Fitting a minibinder to an SRPBCC family protein from Cellulosimicrobium

An exposed sheet poses an awkward chemical problem. Its polar groups are already well served by water, and a binder must replace the interactions it displaces. On this SRPBCC family protein from Cellulosimicrobium, the site mixed acidic side chains with arginines and small nonpolar patches, across strands and nearby loop and helix residues.

Target sequence: MGGTLFDREVSSTVAVAAPVEQAWRALLIVLGAEADVPGVPVAFGAMAGRLRDAVPGDGLAVRARVGGRAYELSAHLVPRGAQCDLTVDAAPDDVDGAQTDGRWHHHQAYQAMKRLVRALAREVSRVAGDAAGPVAR

Starting minibinder, 80 residues: SMPDFSGLNVIMKFPLRLRGRDFVVLLSRFRARDERGEPAYRFTFHVHDLEGNKLYTIRVIAKEVEDAYRKFLALLDALL

Backbone model:
Amino acid sequence: MGGTLFDREVSSTVAVAAPVEQAWRALLIVLGAEADVPGVPVAFGAMAGRLRDAVPGDGLAVRARVGGRAYELSAHLVPRGAQCDLTVDAAPDDVDGAQTDGRWHHHQAYQAMKRLVRALAREVSRVAGDAAGPVAR
Amino acid sequence: SMPDFSGLNVIMKFPLRLRGRDFVVLLSRFRARDERGEPAYRFTFHVHDLEGNKLYTIRVIAKEVEDAYRKFLALLDALL
Repeated sequence: MGGTLFDREVSSTVAVAAPVEQAWRALLIVLGAEADVPGVPVAFGAMAGRLRDAVPGDGLAVRARVGGRAYELSAHLVPRGAQCDLTVDAAPDDVDGAQTDGRWHHHQAYQAMKRLVRALAREVSRVAGDAAGPVAR
Repeated sequence: SMPDFSGLNVIMKFPLRLRGRDFVVLLSRFRARDERGEPAYRFTFHVHDLEGNKLYTIRVIAKEVEDAYRKFLALLDALL
């Protein structure tokens, strides 16, 4: 058995009622990213970090901290006709060795990250959808 | 034939044709540890059809992307 709870990735996929370009802009807005280049600060909820990679219209990756733990998070966009899907993934950053607190502590972190990833995806979808149509919300 | 992974940092997108079907694959690479506790990467392959429908998510632990890709192809082939 190779994995532990803290090694599991979390993922959320949502439909975005907007073209990919609008979804990309919404993603940057929700993350508070002033540019789509490596090193730019980002934040969402309890997460704070920096962009590590960005391919405009396709996806981005973030190295971030949540509750004192390091995570790697990515977001990917896939066009679906005039709309798109957004997938957000996150996993613990194992390389710095900060994950030795015990399984119970990592389970709580896993659940918190699961909630954060889901919330991020939904917020991007909401912002993108609001910008795309006459429905003001 | 293997995609050119020389540009891979953390994320990448590439086309794939397997068993006569066309896919678009989104790849992410996260730092991880292997079963021996040695530094490695967790590679996640998100497989879509040409219409954008998500079909599979395949995760592989490996030290290098080329090894991860070969494992990914074997796993995907078994699903088709």

All structures and binding effects described here were computed, not measured. Mutations were always in the binder, and each mutant was built on and compared with the baseline, the best design up to that point.

The first mutant was V10P/L26Y. In a binder loop, V10 had touched target R52, D53 and A61 and made a backbone hydrogen bond to D53; in the second strand, L26 had rested on target H76. The variant showed much better predicted binding and became the baseline. Y26 reached target V78 as well as H76, while P10, which has no amide hydrogen, lost the bond to D53, and neighboring bonds went too. The broader ring plausibly outweighed those losses, although neither mutation was tested alone.

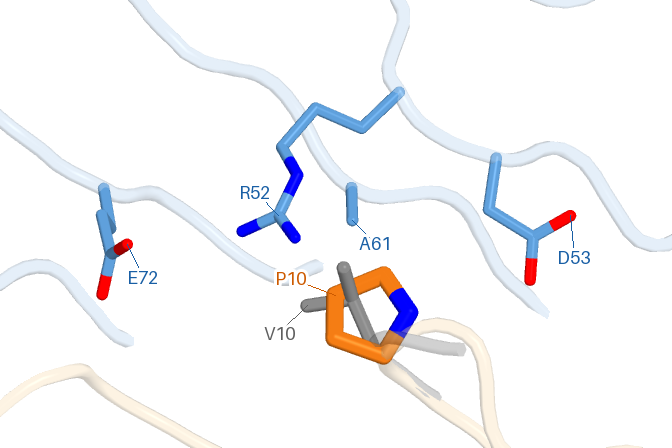
V10P beside target R52, D53, A61 and E72, with the old side chain gray, the new one orange and target residues blue. Throughout, dashed lines are the polar contacts of just the one model drawn; the text follows the consensus of the predictions, so the two can differ.

In R31Y/H48Y, the outgoing arginine had formed a salt bridge with target D93 and a backbone bond to E72, while the third-strand histidine had touched target V78. The pair appeared strongly detrimental to predicted binding. Y48 gained a hydrogen bond to target H76, but Y31 kept only packing contacts. Removing a positive charge from an acidic patch was a likely cost.

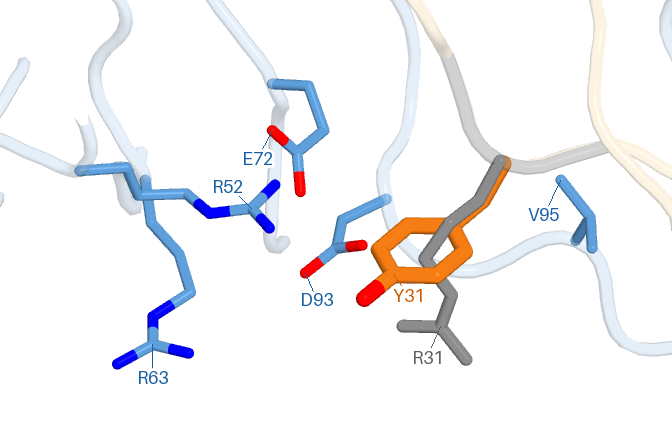
R31Y with target R52, R63, E72, D93 and V95.

R42D changed a third-strand arginine that had bonded to the backbone of target D7 and paired with E9. The variant was predicted to bind the target far worse. No reliable bound arrangement emerged, probably because a short acid could not replace those interactions and would repel E9.

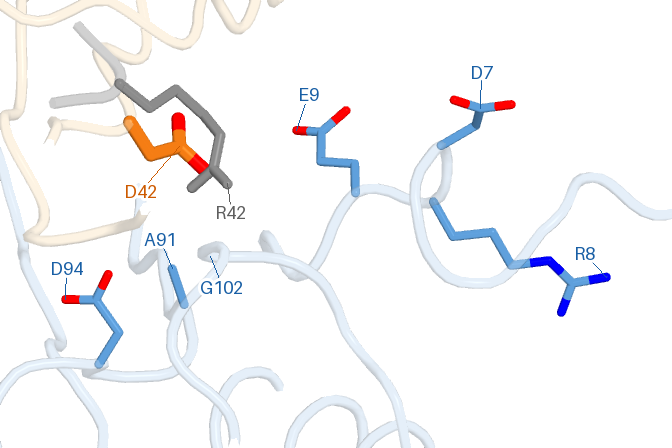
R42D with target D7, R8, E9, A91, D94 and G102.

F30I/R59I replaced a ring lying against target E9, E72, D89 and A91, and a fourth-strand arginine paired with E9. The variant showed much poorer computed binding. The binder could not be placed with confidence; either the reduced surface or the missing salt bridge could have been responsible.

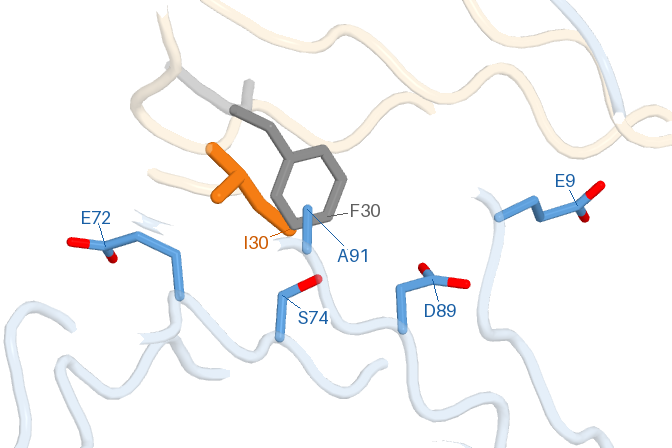
F30I with target E9, E72, S74, D89 and A91.

F30R/R31E altered the same ring together with the arginine paired with target D93. The combination appeared highly detrimental in the prediction, which left the docking uncertain. E31 would have faced the acids E72 and D93, and R30 may have been a poor substitute for a flat, nonpolar ring.

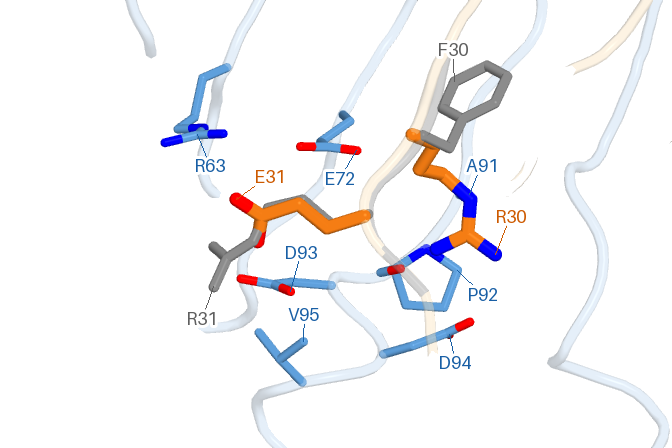
F30R/R31E laid onto the earlier design's pose, with target R63, E72 and A91 through V95.

H48Y/G52A changed the histidine on target V78 and a loop glycine that grazed target V78, P79 and R80. This variant was expected to bind far worse and had no dependable pose. Glycine permits backbone angles that alanine disfavors, so strain in the loop was one possibility.

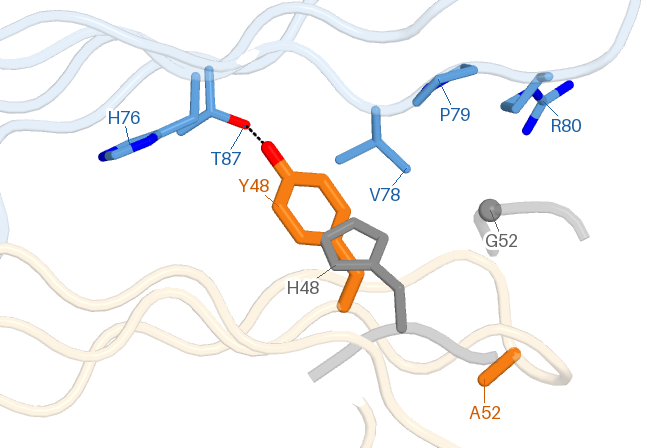
H48Y/G52A with target H76, V78, P79, R80 and T87.

H48Y was then made alone, replacing the histidine that touched target V78. The variant showed better predicted binding and became the baseline. Tyrosine kept that contact and both packed against and hydrogen-bonded to target H76, suggesting that its longer reach helped. The result also pointed to R31Y and G52A as the damaging members of the earlier pairs.

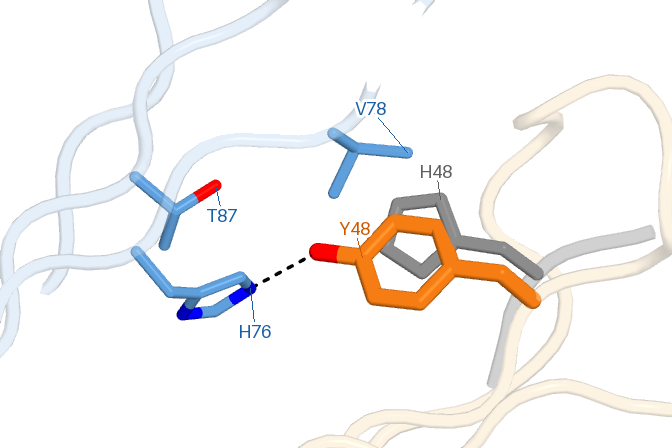
H48Y with target H76, V78 and T87.

I11L/Y48W changed that tyrosine and a first-strand isoleucine nestled against target D53, G59 and L60. The pair appeared very detrimental to modelled binding. W48 lost both interactions with target H76, touching V78 and D85, while L11 shifted away from D53 and toward H76. The missing hydroxyl, the altered branching or both may have spoiled the fit.

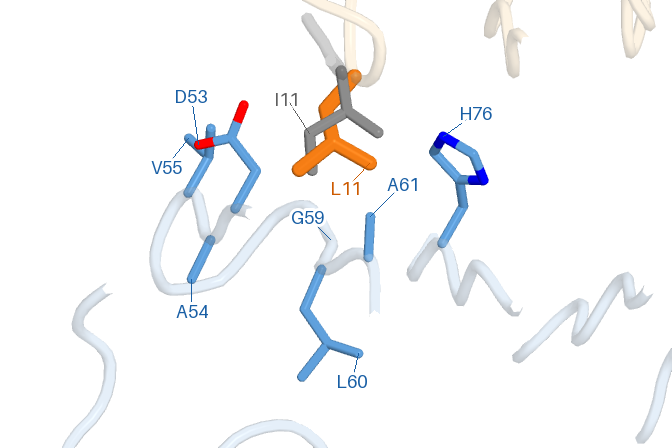
I11L with target D53, A54, V55, G59, L60, A61 and H76.

In Y26F/S28T, the original tyrosine had covered target H76 and V78 and bonded to the backbone of L77; the serine had only brushed target S74. The variant was predicted to bind worse. T28 remained marginal, whereas F26 lost the L77 bond and traded V78 for G59. The hydroxyl had probably helped to position the ring.

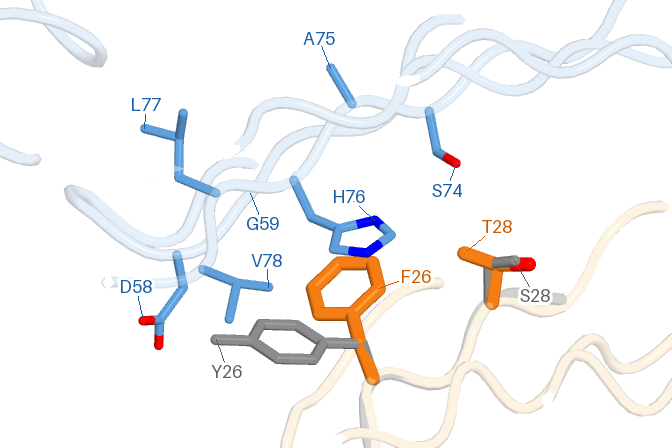
Y26F/S28T with target D58, G59 and S74 through V78.

P10S/M12K replaced the proline against target R52, D53 and A61, and a first-strand methionine with no lasting target contact. The variant showed better computed binding and became the baseline. S10 restored the backbone bond to target D53, and binder N9 and I11 regained their bonds to R52 and D53. K12 made no steady contact, so the recovered backbone pairing was the likelier explanation.

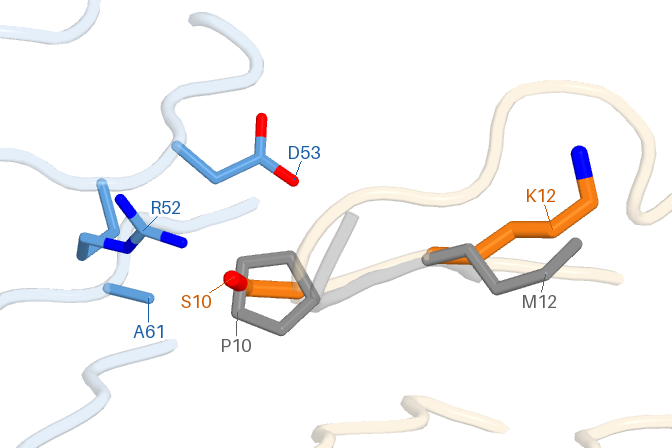
P10S/M12K with target R52, D53 and A61.

K12A/L18F changed first-strand residues that had no persistent contact with the target. It appeared inconsequential for predicted binding, and the baseline stayed. The replacements also remained out of contact, consistent with the lysine contributing little directly.

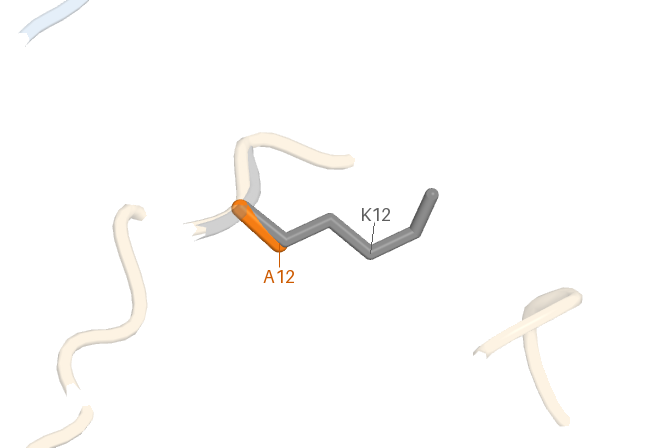
K12A, with no target residue close enough to be drawn.

L8F/S28V altered a loop leucine that made no steady contact and the serine skimming target S74. The variant was expected to bind about as well and was not retained. V28 packed against S74 and F8 stayed off the interface, but binder I11 lost contact with target A54 and V55. Small gains and losses may have cancelled.

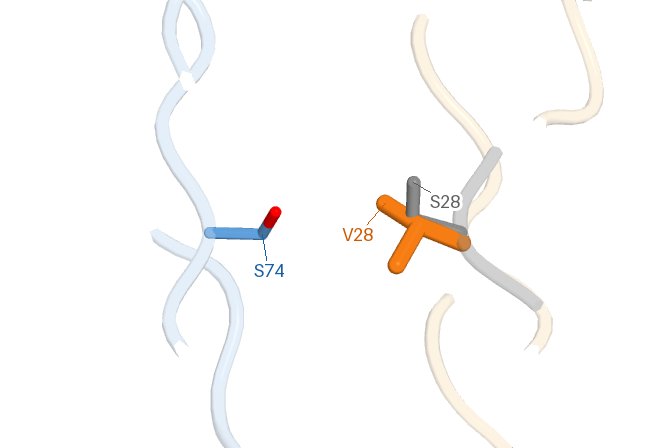
S28V with target S74.

Y26W/F30V replaced the tyrosine on target H76, L77 and V78 and the phenylalanine spanning target E72, L73, S74, A90 and A91. The variant showed far poorer predicted binding. W26 shifted toward target D58 and G59 without the L77 bond, V30 reached only E72, and binder R31 lost its hold on E72. Valine was probably too small, though the tryptophan could have shared the blame.

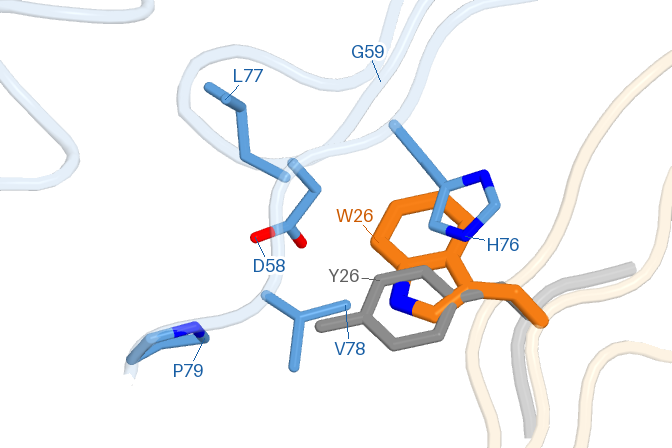
Y26W with target D58, G59, H76, L77, V78 and P79.

I11D/F30V changed that phenylalanine along with the isoleucine, which by then lay against target D53, A54, V55, G59 and L60. The pair appeared severely detrimental to computed binding, and no trustworthy complex was obtained. Besides shrinking position 30, it would have put a negative charge on a largely nonpolar patch beside D53.

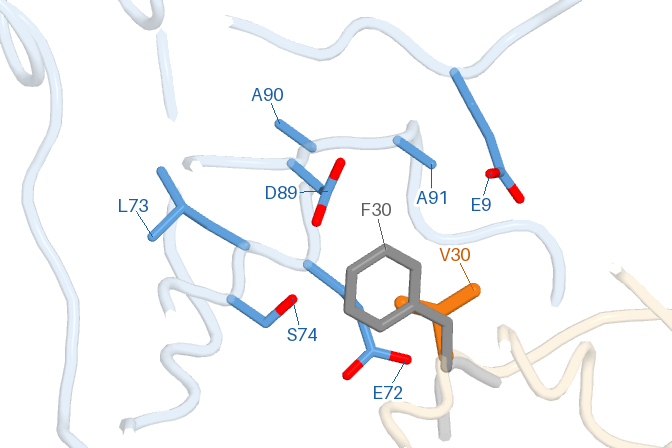
F30V laid onto the earlier design's pose, with target E9, E72, L73, S74, D89, A90 and A91.

R33L replaced a second-strand arginine that bonded to the backbone of target D94 and V95. The variant was predicted to bind about as well, leaving the baseline in place. Leucine packed against the same residues, so nonpolar contact may have compensated for hydrogen bonds that water could readily supply.

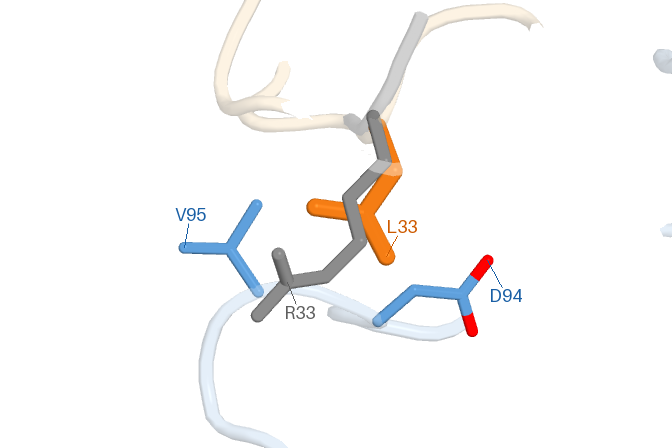
R33L with target D94 and V95.

N9R/S28Y changed a loop asparagine, which touched target D53 and bonded to the R52 backbone, and the serine near target S74. The variant showed poorer modelled binding. R9 kept those interactions and added target P38; Y28 packed on target S74 and H76 and bonded to the A75 backbone. However, binder F30 lost target A90 and A91, and I11 lost A54. The added bulk may have disturbed more valuable packing.

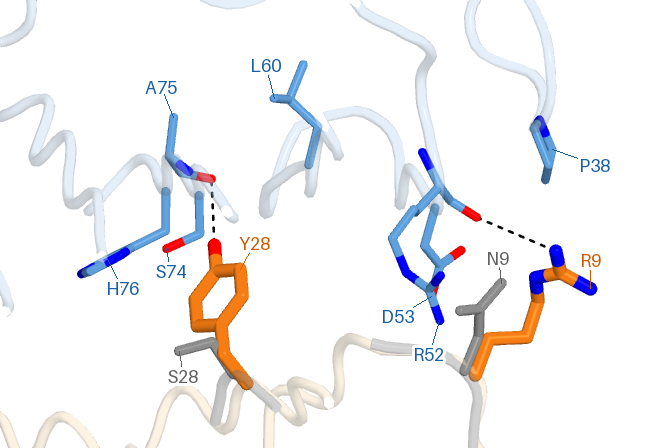
N9R/S28Y with target P38, R52, D53, L60, S74, A75 and H76.

I11R/A32P replaced the isoleucine on the patch around target V55 and L60, and a second-strand alanine that scarcely met target D94 and V95. The pair appeared strongly detrimental to predicted binding, with no convincing placement of the binder. Arginine may have been too long and polar for the patch, and proline could have disrupted the strand.

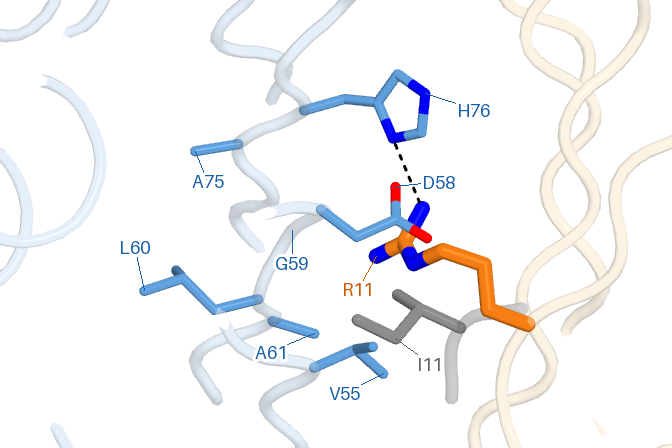
I11R with target V55, D58, G59, L60, A61, A75 and H76.

The best design was therefore the baseline established by P10S/M12K, carrying V10S/M12K/L26Y/H48Y relative to the start. It was predicted to bind far better than the starting minibinder, with a confidently modelled interface.

Final sequence: SMPDFSGLNSIKKFPLRLRGRDFVVYLSRFRARDERGEPAYRFTFHVYDLEGNKLYTIRVIAKEVEDAYRKFLALLDALL

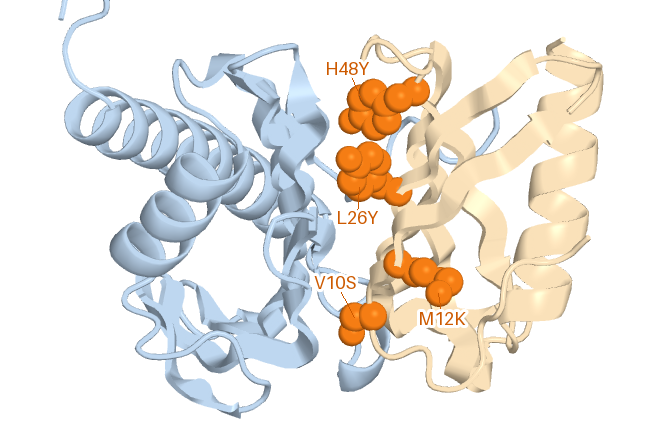
The whole final complex, with the target pale blue, the binder pale orange and side chains that differ from the start as orange spheres.

The predictions favored tyrosines at binder positions 26 and 48, covering target H76 and V78 and hydrogen-bonding to the L77 backbone and H76, respectively. They also favored a loop at 9 to 11 free to bond with target R52 and D53. Isoleucine at 11 and phenylalanine at 30 appeared to supply important packing, although neither was changed alone. Arginines at 31, 42 and 59 matched the acids, the first pairing with target D93 and D96 and the others with E9; the evidence was most direct for R42.

Positions 8, 12, 18 and 33 tolerated the substitutions tried, and 28 accepted valine. The predictions argued against acids facing the target's acidic patches, charge at 11, small side chains at 30, tryptophan in place of either tyrosine, loss of glycine at 52 and, less certainly, proline at 10 or 32 and extra bulk at 9 or 28.